Side-chain variants of a minibinder against a Streptomyces tetracyclin repressor-like protein

A phenylalanine on a loop marked one end of an otherwise largely helical site on the target, the tetracyclin repressor-like C-terminal domain-containing protein from Streptomyces. Variants of a 77-residue minibinder were compared at this site. Binding was never measured, and every structure and outcome described here came from computational prediction.

Target sequence: MYDFLEDVRLRPGMYAFQSSVMHLHSLLDGFELAMEMSGNPDSTPFGPRGGFIEWLRGQINGQYGSLIWGYAIELEAGDRGMPAMDLFFELLDKFRAETTR

Starting binder sequence: DVRERIEKKVEKVEDPEDREFWAHMGKMFIKVIEEVEEKAKEGGEEIKEKAKIAIAAVVNPFEDWLNFYQEQKKKNQ

In the starting model, that loop residue, target Phe17, met binder Phe68, Tyr69 and Gln72. The binder's second and third helices also covered a hydrophobic surface that included target Phe4, Met14, Leu27, Phe31 and Met37, bordered by the charged Asp7 and Arg11. Each candidate was made from the incumbent, the best design up to that point, and compared with it. All swaps refer to binder residues.

For the Trp22→Gln candidate, binding was expected to be far weaker than that of the starting design. The tryptophan, in the second helix, had rested against target Met14, and the variant could not be placed reliably on the target. An indole offers methionine a broad nonpolar face that glutamine lacks, which may account for the loss. Trp22 was kept.

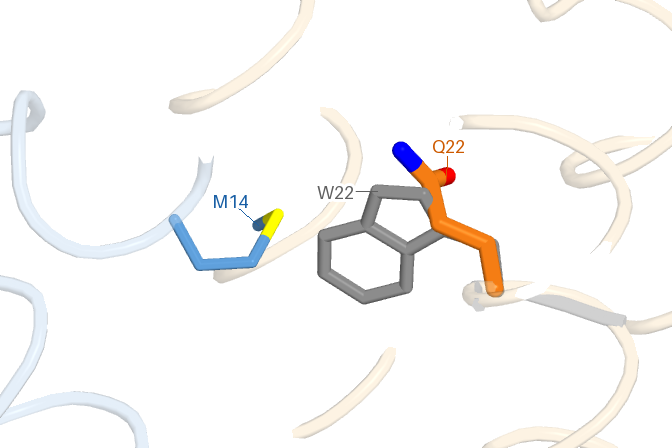
Trp22→Gln overlaid on the earlier pose beside target Met14, with the old side chain in gray, the new one in orange and the target in blue. Dashes in these pictures mark polar contacts in a single prediction; the text counts only contacts that most of the models share.

Upon Met28→Val, the complex was predicted to form far less readily. Met28, also in the second helix, had lain against target Phe4, and no dependable arrangement emerged for the variant. The short, branched valine probably could not match the reach of methionine, and it is also less favorable in a helix. The starting design remained the incumbent.

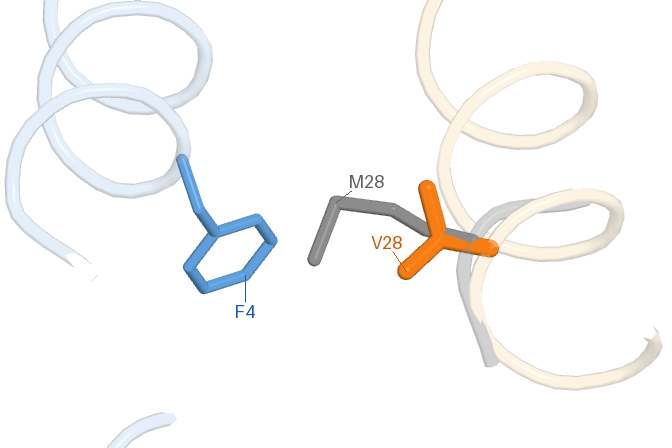
Met28→Val superimposed on the earlier pose, with target Phe4.

Set against the incumbent, the Met25→Leu/Phe29→Leu candidate was predicted to bind more tightly. In the middle of the second helix, Leu25 kept the methionine's contact with target Phe4 and added target Leu27. Position 29 gave up target Phe4 and Phe31 and retained only Leu27. The leucines may have fitted this hydrophobic patch better than a flexible chain beside a bulky ring, although their contributions were not separated. Both swaps were carried forward.

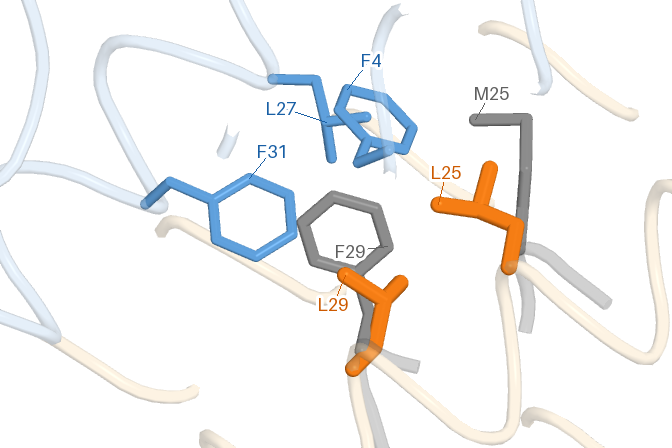
Met25→Leu/Phe29→Leu with target Phe4, Leu27 and Phe31.

There was reason to expect that Trp65→Leu would make binding far weaker. From the third helix, the tryptophan had reached target His23, Leu24 and Leu27, whereas leucine met Phe17 and His23. Binder Trp22 gained a contact with target Phe17, and binder Phe68 lost one with target Gln18. The smaller side chain apparently could not extend to the target's leucines, and the swap was dropped.

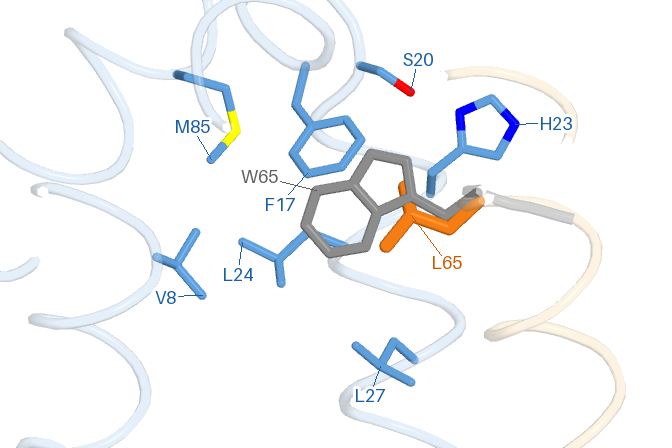
Trp65→Leu among target residues including Phe17, His23, Leu24 and Leu27.

In the Phe21→Gln/Ala57→Gly candidate, the modelled interaction was weakened. Gln21, in the second helix, stayed against target Arg11 and Met14 but lost the ring's contacts with Asp7 and Val8. Position 57, in the third helix, only grazed the target before and after, while target Met37 exchanged binder Ala54 for Lys50. Reduced nonpolar coverage or a helix loosened by glycine could each have been responsible. Neither swap was kept.

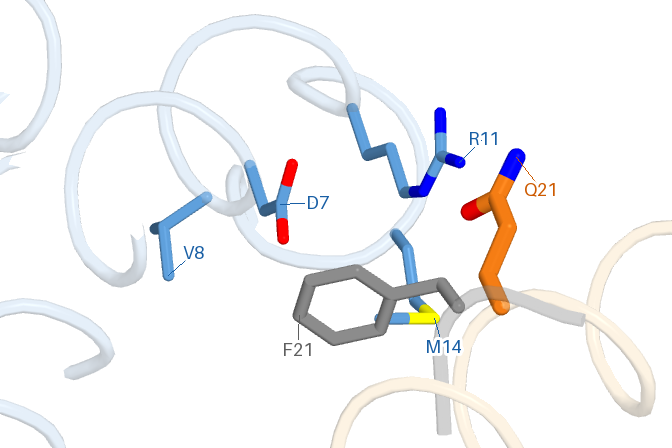
Phe21→Gln with target Asp7, Val8, Arg11 and Met14.

For Phe21→Tyr/Gln72→Phe, expected binding fell far below the incumbent's. Phe21 had sat among target Asp7, Val8, Arg11 and Met14, and Gln72, late in the third helix, against target Phe17. The variant's position on the target was uncertain, so its contacts could not explain the result. An added hydroxyl may have been hard to accommodate at position 21, but the new ring at 72 could also have been responsible. The incumbent stood.

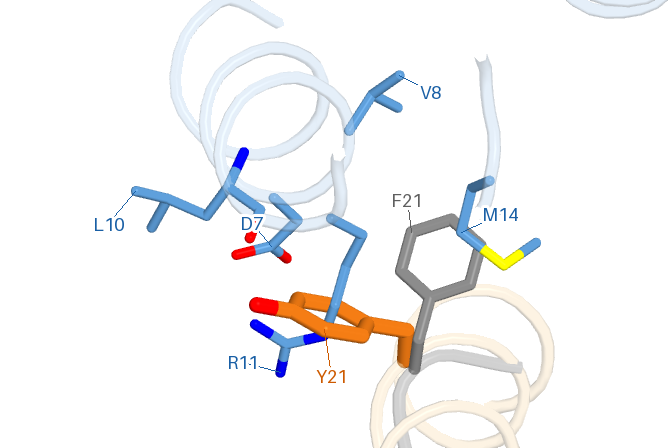
Phe21→Tyr laid onto the earlier pose, with target Asp7, Val8, Leu10, Arg11 and Met14.

Upon His24→Phe/Met28→Ile, the complex was computed to form much less readily. In the incumbent's second helix, His24 had made a hydrogen bond to target Asp7, and Met28 had contacted target Phe4. No trustworthy binding geometry was obtained for the variant. Phenylalanine cannot supply that hydrogen bond, and isoleucine branches near the backbone as valine does, so either swap may have been costly. Both were discarded.

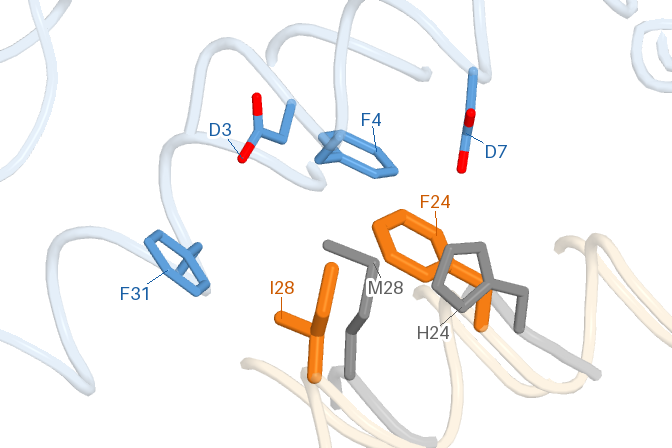
His24→Phe/Met28→Ile with target Asp3, Phe4, Asp7 and Phe31.

Between the His24→Arg candidate and the incumbent, the candidate was predicted to bind more tightly. The hydrogen bond to target Asp7 became a salt bridge, although the new positive charge also lay close to target Arg11. Further along the helix, binder Met28 gained target Phe31, binder Val32 gained target Ala34, and binder Val36 formed a backbone hydrogen bond to target Ser38. Attraction to the aspartate presumably outweighed the nearby repulsion. Arg24 entered the incumbent.

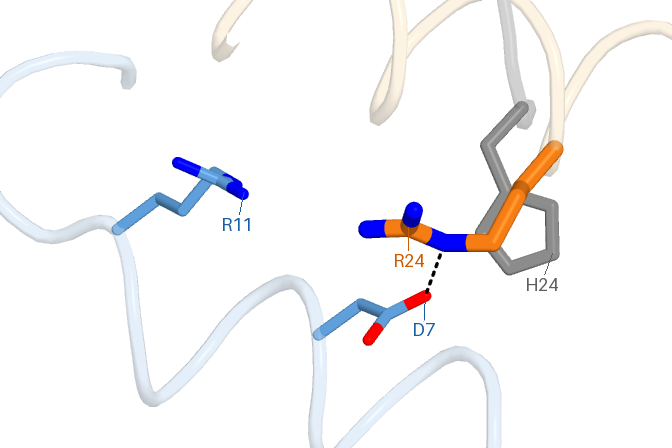
His24→Arg with target Asp7 and Arg11.

There were grounds to expect that Arg24→Lys/Asn76→His would make binding far stronger. Lys24 kept the salt bridge and also lay against target Asp7, without the close approach to target Arg11. That arginine now formed a salt bridge with binder Asp18 and a backbone hydrogen bond with binder Glu17. At the end of the third helix, His76 settled against target Phe17, which asparagine had only brushed.

Binder Trp65 also gained target Phe4, while binder Asp18 and Trp22 left target Met14 and binder Leu29 left target Leu27. The more compact charged group of lysine may have freed target Arg11 to pair with the binder, and histidine may have added useful ring contact, but neither swap was tested alone. Both were carried forward.

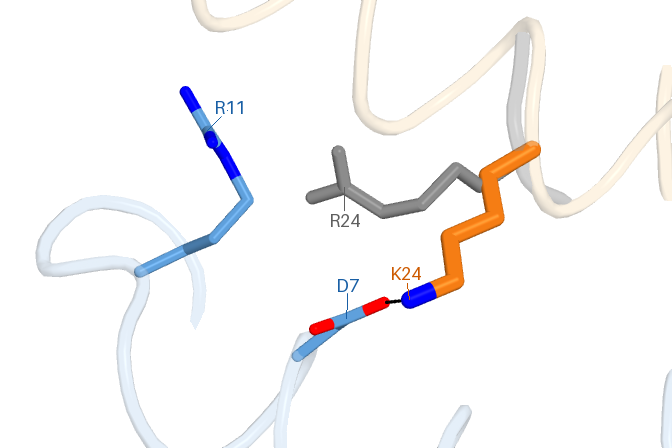
Arg24→Lys with target Asp7 and Arg11.

In the Val32→Glu/Lys73→Ala candidate, the predicted interaction was greatly weakened. Glu32, in the second helix, still touched target Phe31, Ala34 and Met35, and added hydrogen bonds to target Ser38 and the Met35 backbone. Ala73, in the third helix, lost a marginal contact with target Phe17. Binder Glu17, Trp65 and Tyr69 parted from target Arg11, Phe4 and Gly13, respectively. Placing a carboxylate in nonpolar surroundings may have cost more than the hydrogen bonds returned, though an effect of Ala73 could not be excluded. The pair was rejected.

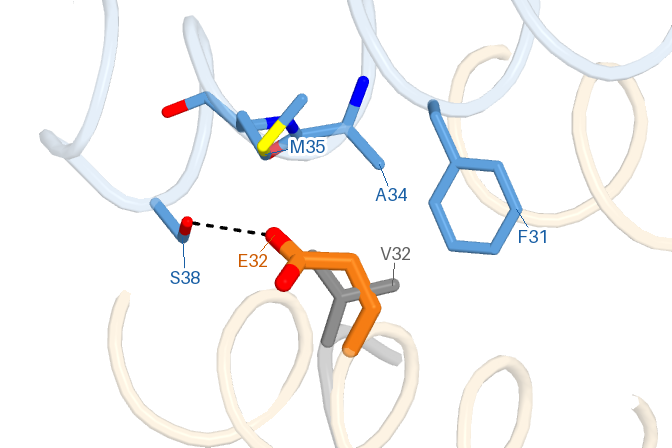
Val32→Glu with target Phe31, Ala34, Met35 and Ser38.

For Leu25→Ile/Phe68→Ile, binding was expected to be much weaker than the incumbent's. Ile25 held target Phe4 but lost Leu27, and Ile68, in the third helix, met target Phe17 and His23 just as the ring had. Among other rearrangements, binder Phe21 lost target Phe4 and binder Ala54 lost target Met37. Altered branching at 25 and a smaller, nonaromatic surface at 68 were both plausible causes. Leu25 and Phe68 stayed.

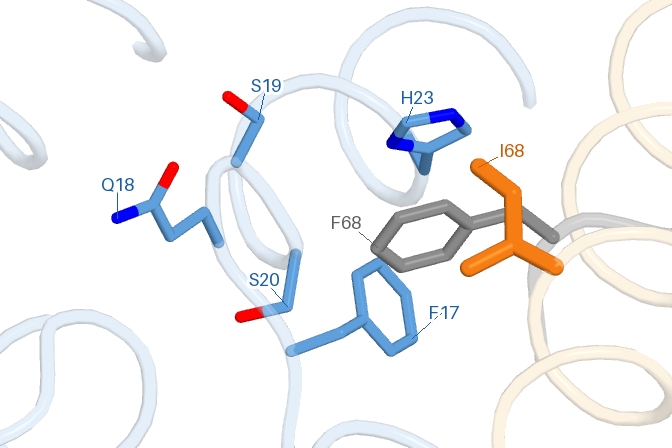
Phe68→Ile with target Phe17, Gln18, Ser19, Ser20 and His23.

Upon Glu35→Lys/Ala57→Lys, the complex was predicted to form about as readily as before. Position 35, in the second helix, skimmed target Ser38 and Asn40 with either charge. Lys57 made fuller contact with target Leu33 than alanine had, while binder Ala54 lost target Met37. Both positions seemed peripheral enough to leave a charge in solvent. The incumbent was unchanged.

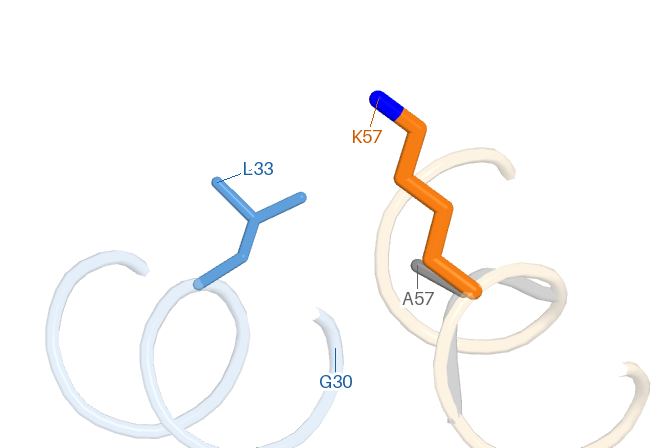
Ala57→Lys with target Gly30 and Leu33.

Compared side by side, the Val32→Ala/His76→Asn candidate and the incumbent were predicted to bind about equally. Ala32 kept target Phe31 but lost Ala34 and Met35, Asn76 scarcely reached target Phe17, and binder Val36 regained its backbone hydrogen bond to target Ser38. A small nonpolar residue thus appeared sufficient at 32. The result also hinted that Lys24 mattered more than His76 in their joint gain, although the accompanying swap at 32 left this unproven. Val32 and His76 were retained.

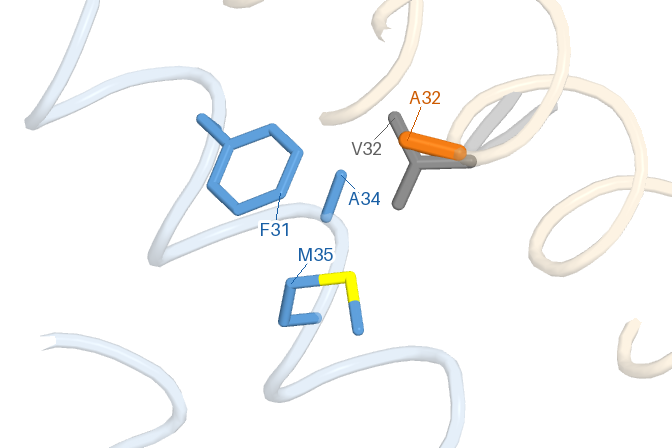
Val32→Ala with target Phe31, Ala34 and Met35.

There was reason to expect that Lys24→Arg/Trp65→Ile would weaken binding greatly. Arg24 preserved the salt bridge to target Asp7 but not the additional packing. Ile65 kept target His23 and Leu27 and picked up Phe17, but lost Phe4, Met14 and Leu24, and binder Phe68 and Tyr69 both left target Phe17. Together with the leucine result, this suggested that an aliphatic residue could not fill the indole's place, though the return to arginine may have contributed. Neither swap was adopted.

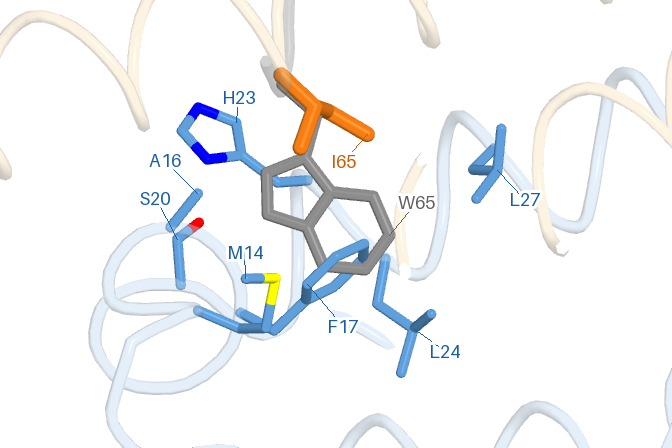
Trp65→Ile among target residues including Met14, Phe17, His23, Leu24 and Leu27.

In the Pro61→Ile candidate, the computed interaction was severely weakened. Both residues lay against target Ser26 and Leu27, so the local contacts did not explain the difference. Elsewhere, gains such as binder Trp22 on target Met14 came with losses, including binder Val32 on target Ala34 and binder Ala54 on target Met37. Proline may have shaped the third helix to follow the target, or isoleucine may have been too bulky. Pro61 remained.

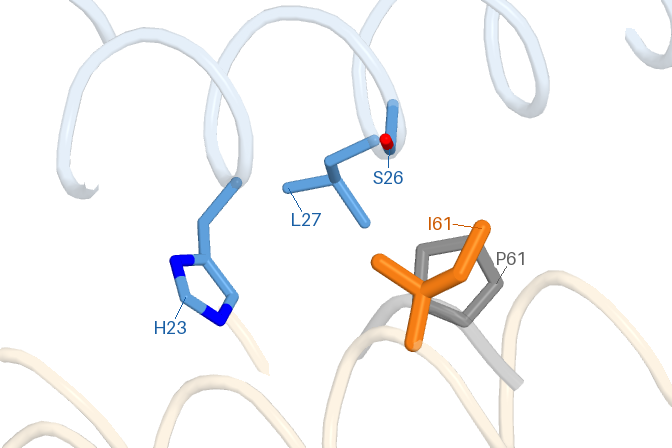
Pro61→Ile with target His23, Ser26 and Leu27.

For Phe68→Ala/Lys73→Ala, the expectation was far weaker binding than the incumbent's. Ala68 still touched target Phe17 and His23, but with only a methyl side chain, and Ala73 made no consistent contact. Among other shifts, binder Tyr69 lost target Gly13 and Phe17, and binder Trp65 traded target Met14 for Phe17. Removing the ring plausibly disturbed packing around the target loop. However, Lys73→Ala had also appeared in another strongly disfavored candidate and may have shared the responsibility. The incumbent was kept.

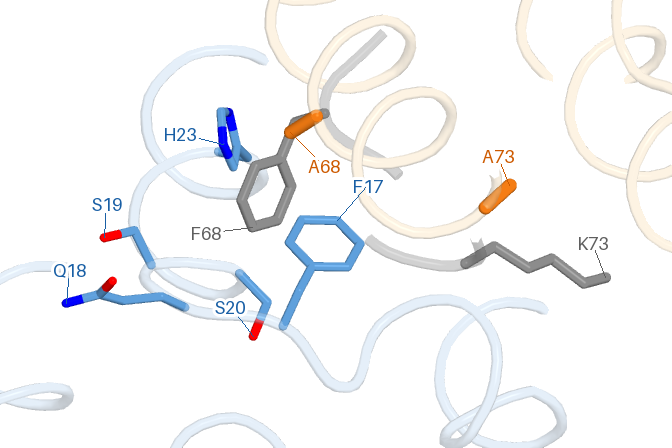
Phe68→Ala/Lys73→Ala with target Phe17, Gln18, Ser19, Ser20 and His23.

Upon Lys50→Gly, the modelled complex formed about as readily as the incumbent's. This third-helix position made only glancing contact with target Met37 in either form, and binder Lys39 gained a contact with target Ser38. The side chain at 50 appeared to contribute little, and the swap was not carried forward.

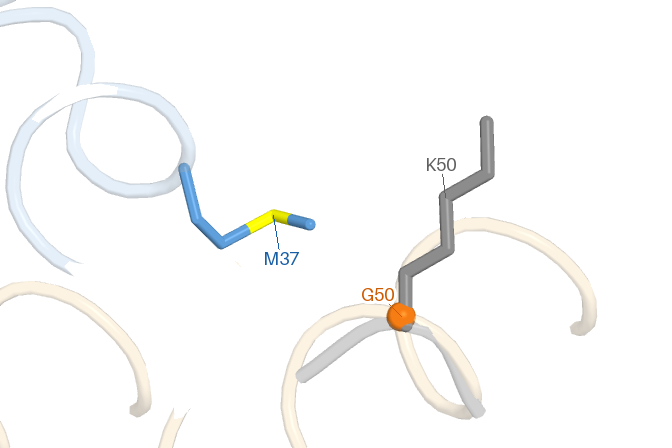
Lys50→Gly with target Met37.

The best design overall carried His24→Lys/Met25→Leu/Phe29→Leu/Asn76→His. It was predicted to bind far more strongly than the starting design, and its interface was modelled with confidence.

Final binder sequence: DVRERIEKKVEKVEDPEDREFWAKLGKMLIKVIEEVEEKAKEGGEEIKEKAKIAIAAVVNPFEDWLNFYQEQKKKHQ

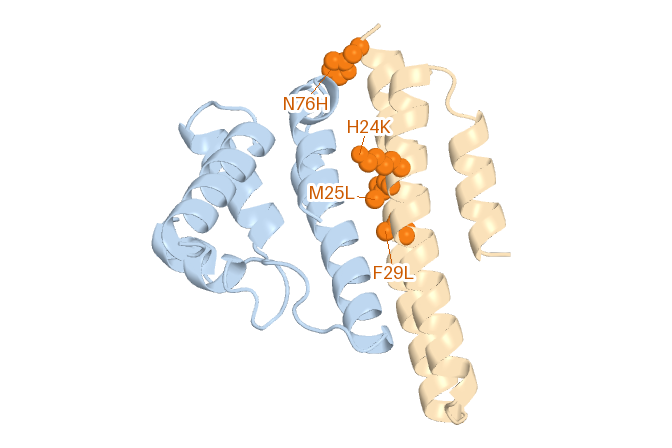
The whole final complex, with the target in pale blue, the binder in pale orange and the side chains that differ from the start as orange spheres.

Taken together, the predictions favored a broad hydrophobic face on two helices, with complementary charges at its edge. On the binder's second helix, this meant lysine at 24 opposite target Asp7, with binder Glu17 and Asp18 engaging target Arg11. It also meant tryptophan at 22, methionine at 28 against target Phe4 and Phe31, and the leucine pair at 25 and 29. On the third helix, the predictions favored proline at 61 against target Ser26 and Leu27, and tryptophan at 65 spanning target Phe4, Met14, His23, Leu24 and Leu27. Evidence from paired swaps alone supported phenylalanine at 21, a small nonpolar residue at 32, and phenylalanine at 68 beside target Phe17 and His23.

The predictions disfavored shrinking the binder's aromatics at 22 and 65 or placing β-branched residues at 28 and 61. Less certainly, they argued against losing the rings at 21 and 68, isoleucine at 25, a nonpolar residue at 24 and a negative charge at 32. Binder positions 35, 50 and 76 tolerated the changes tried, as did position 57 when it held lysine.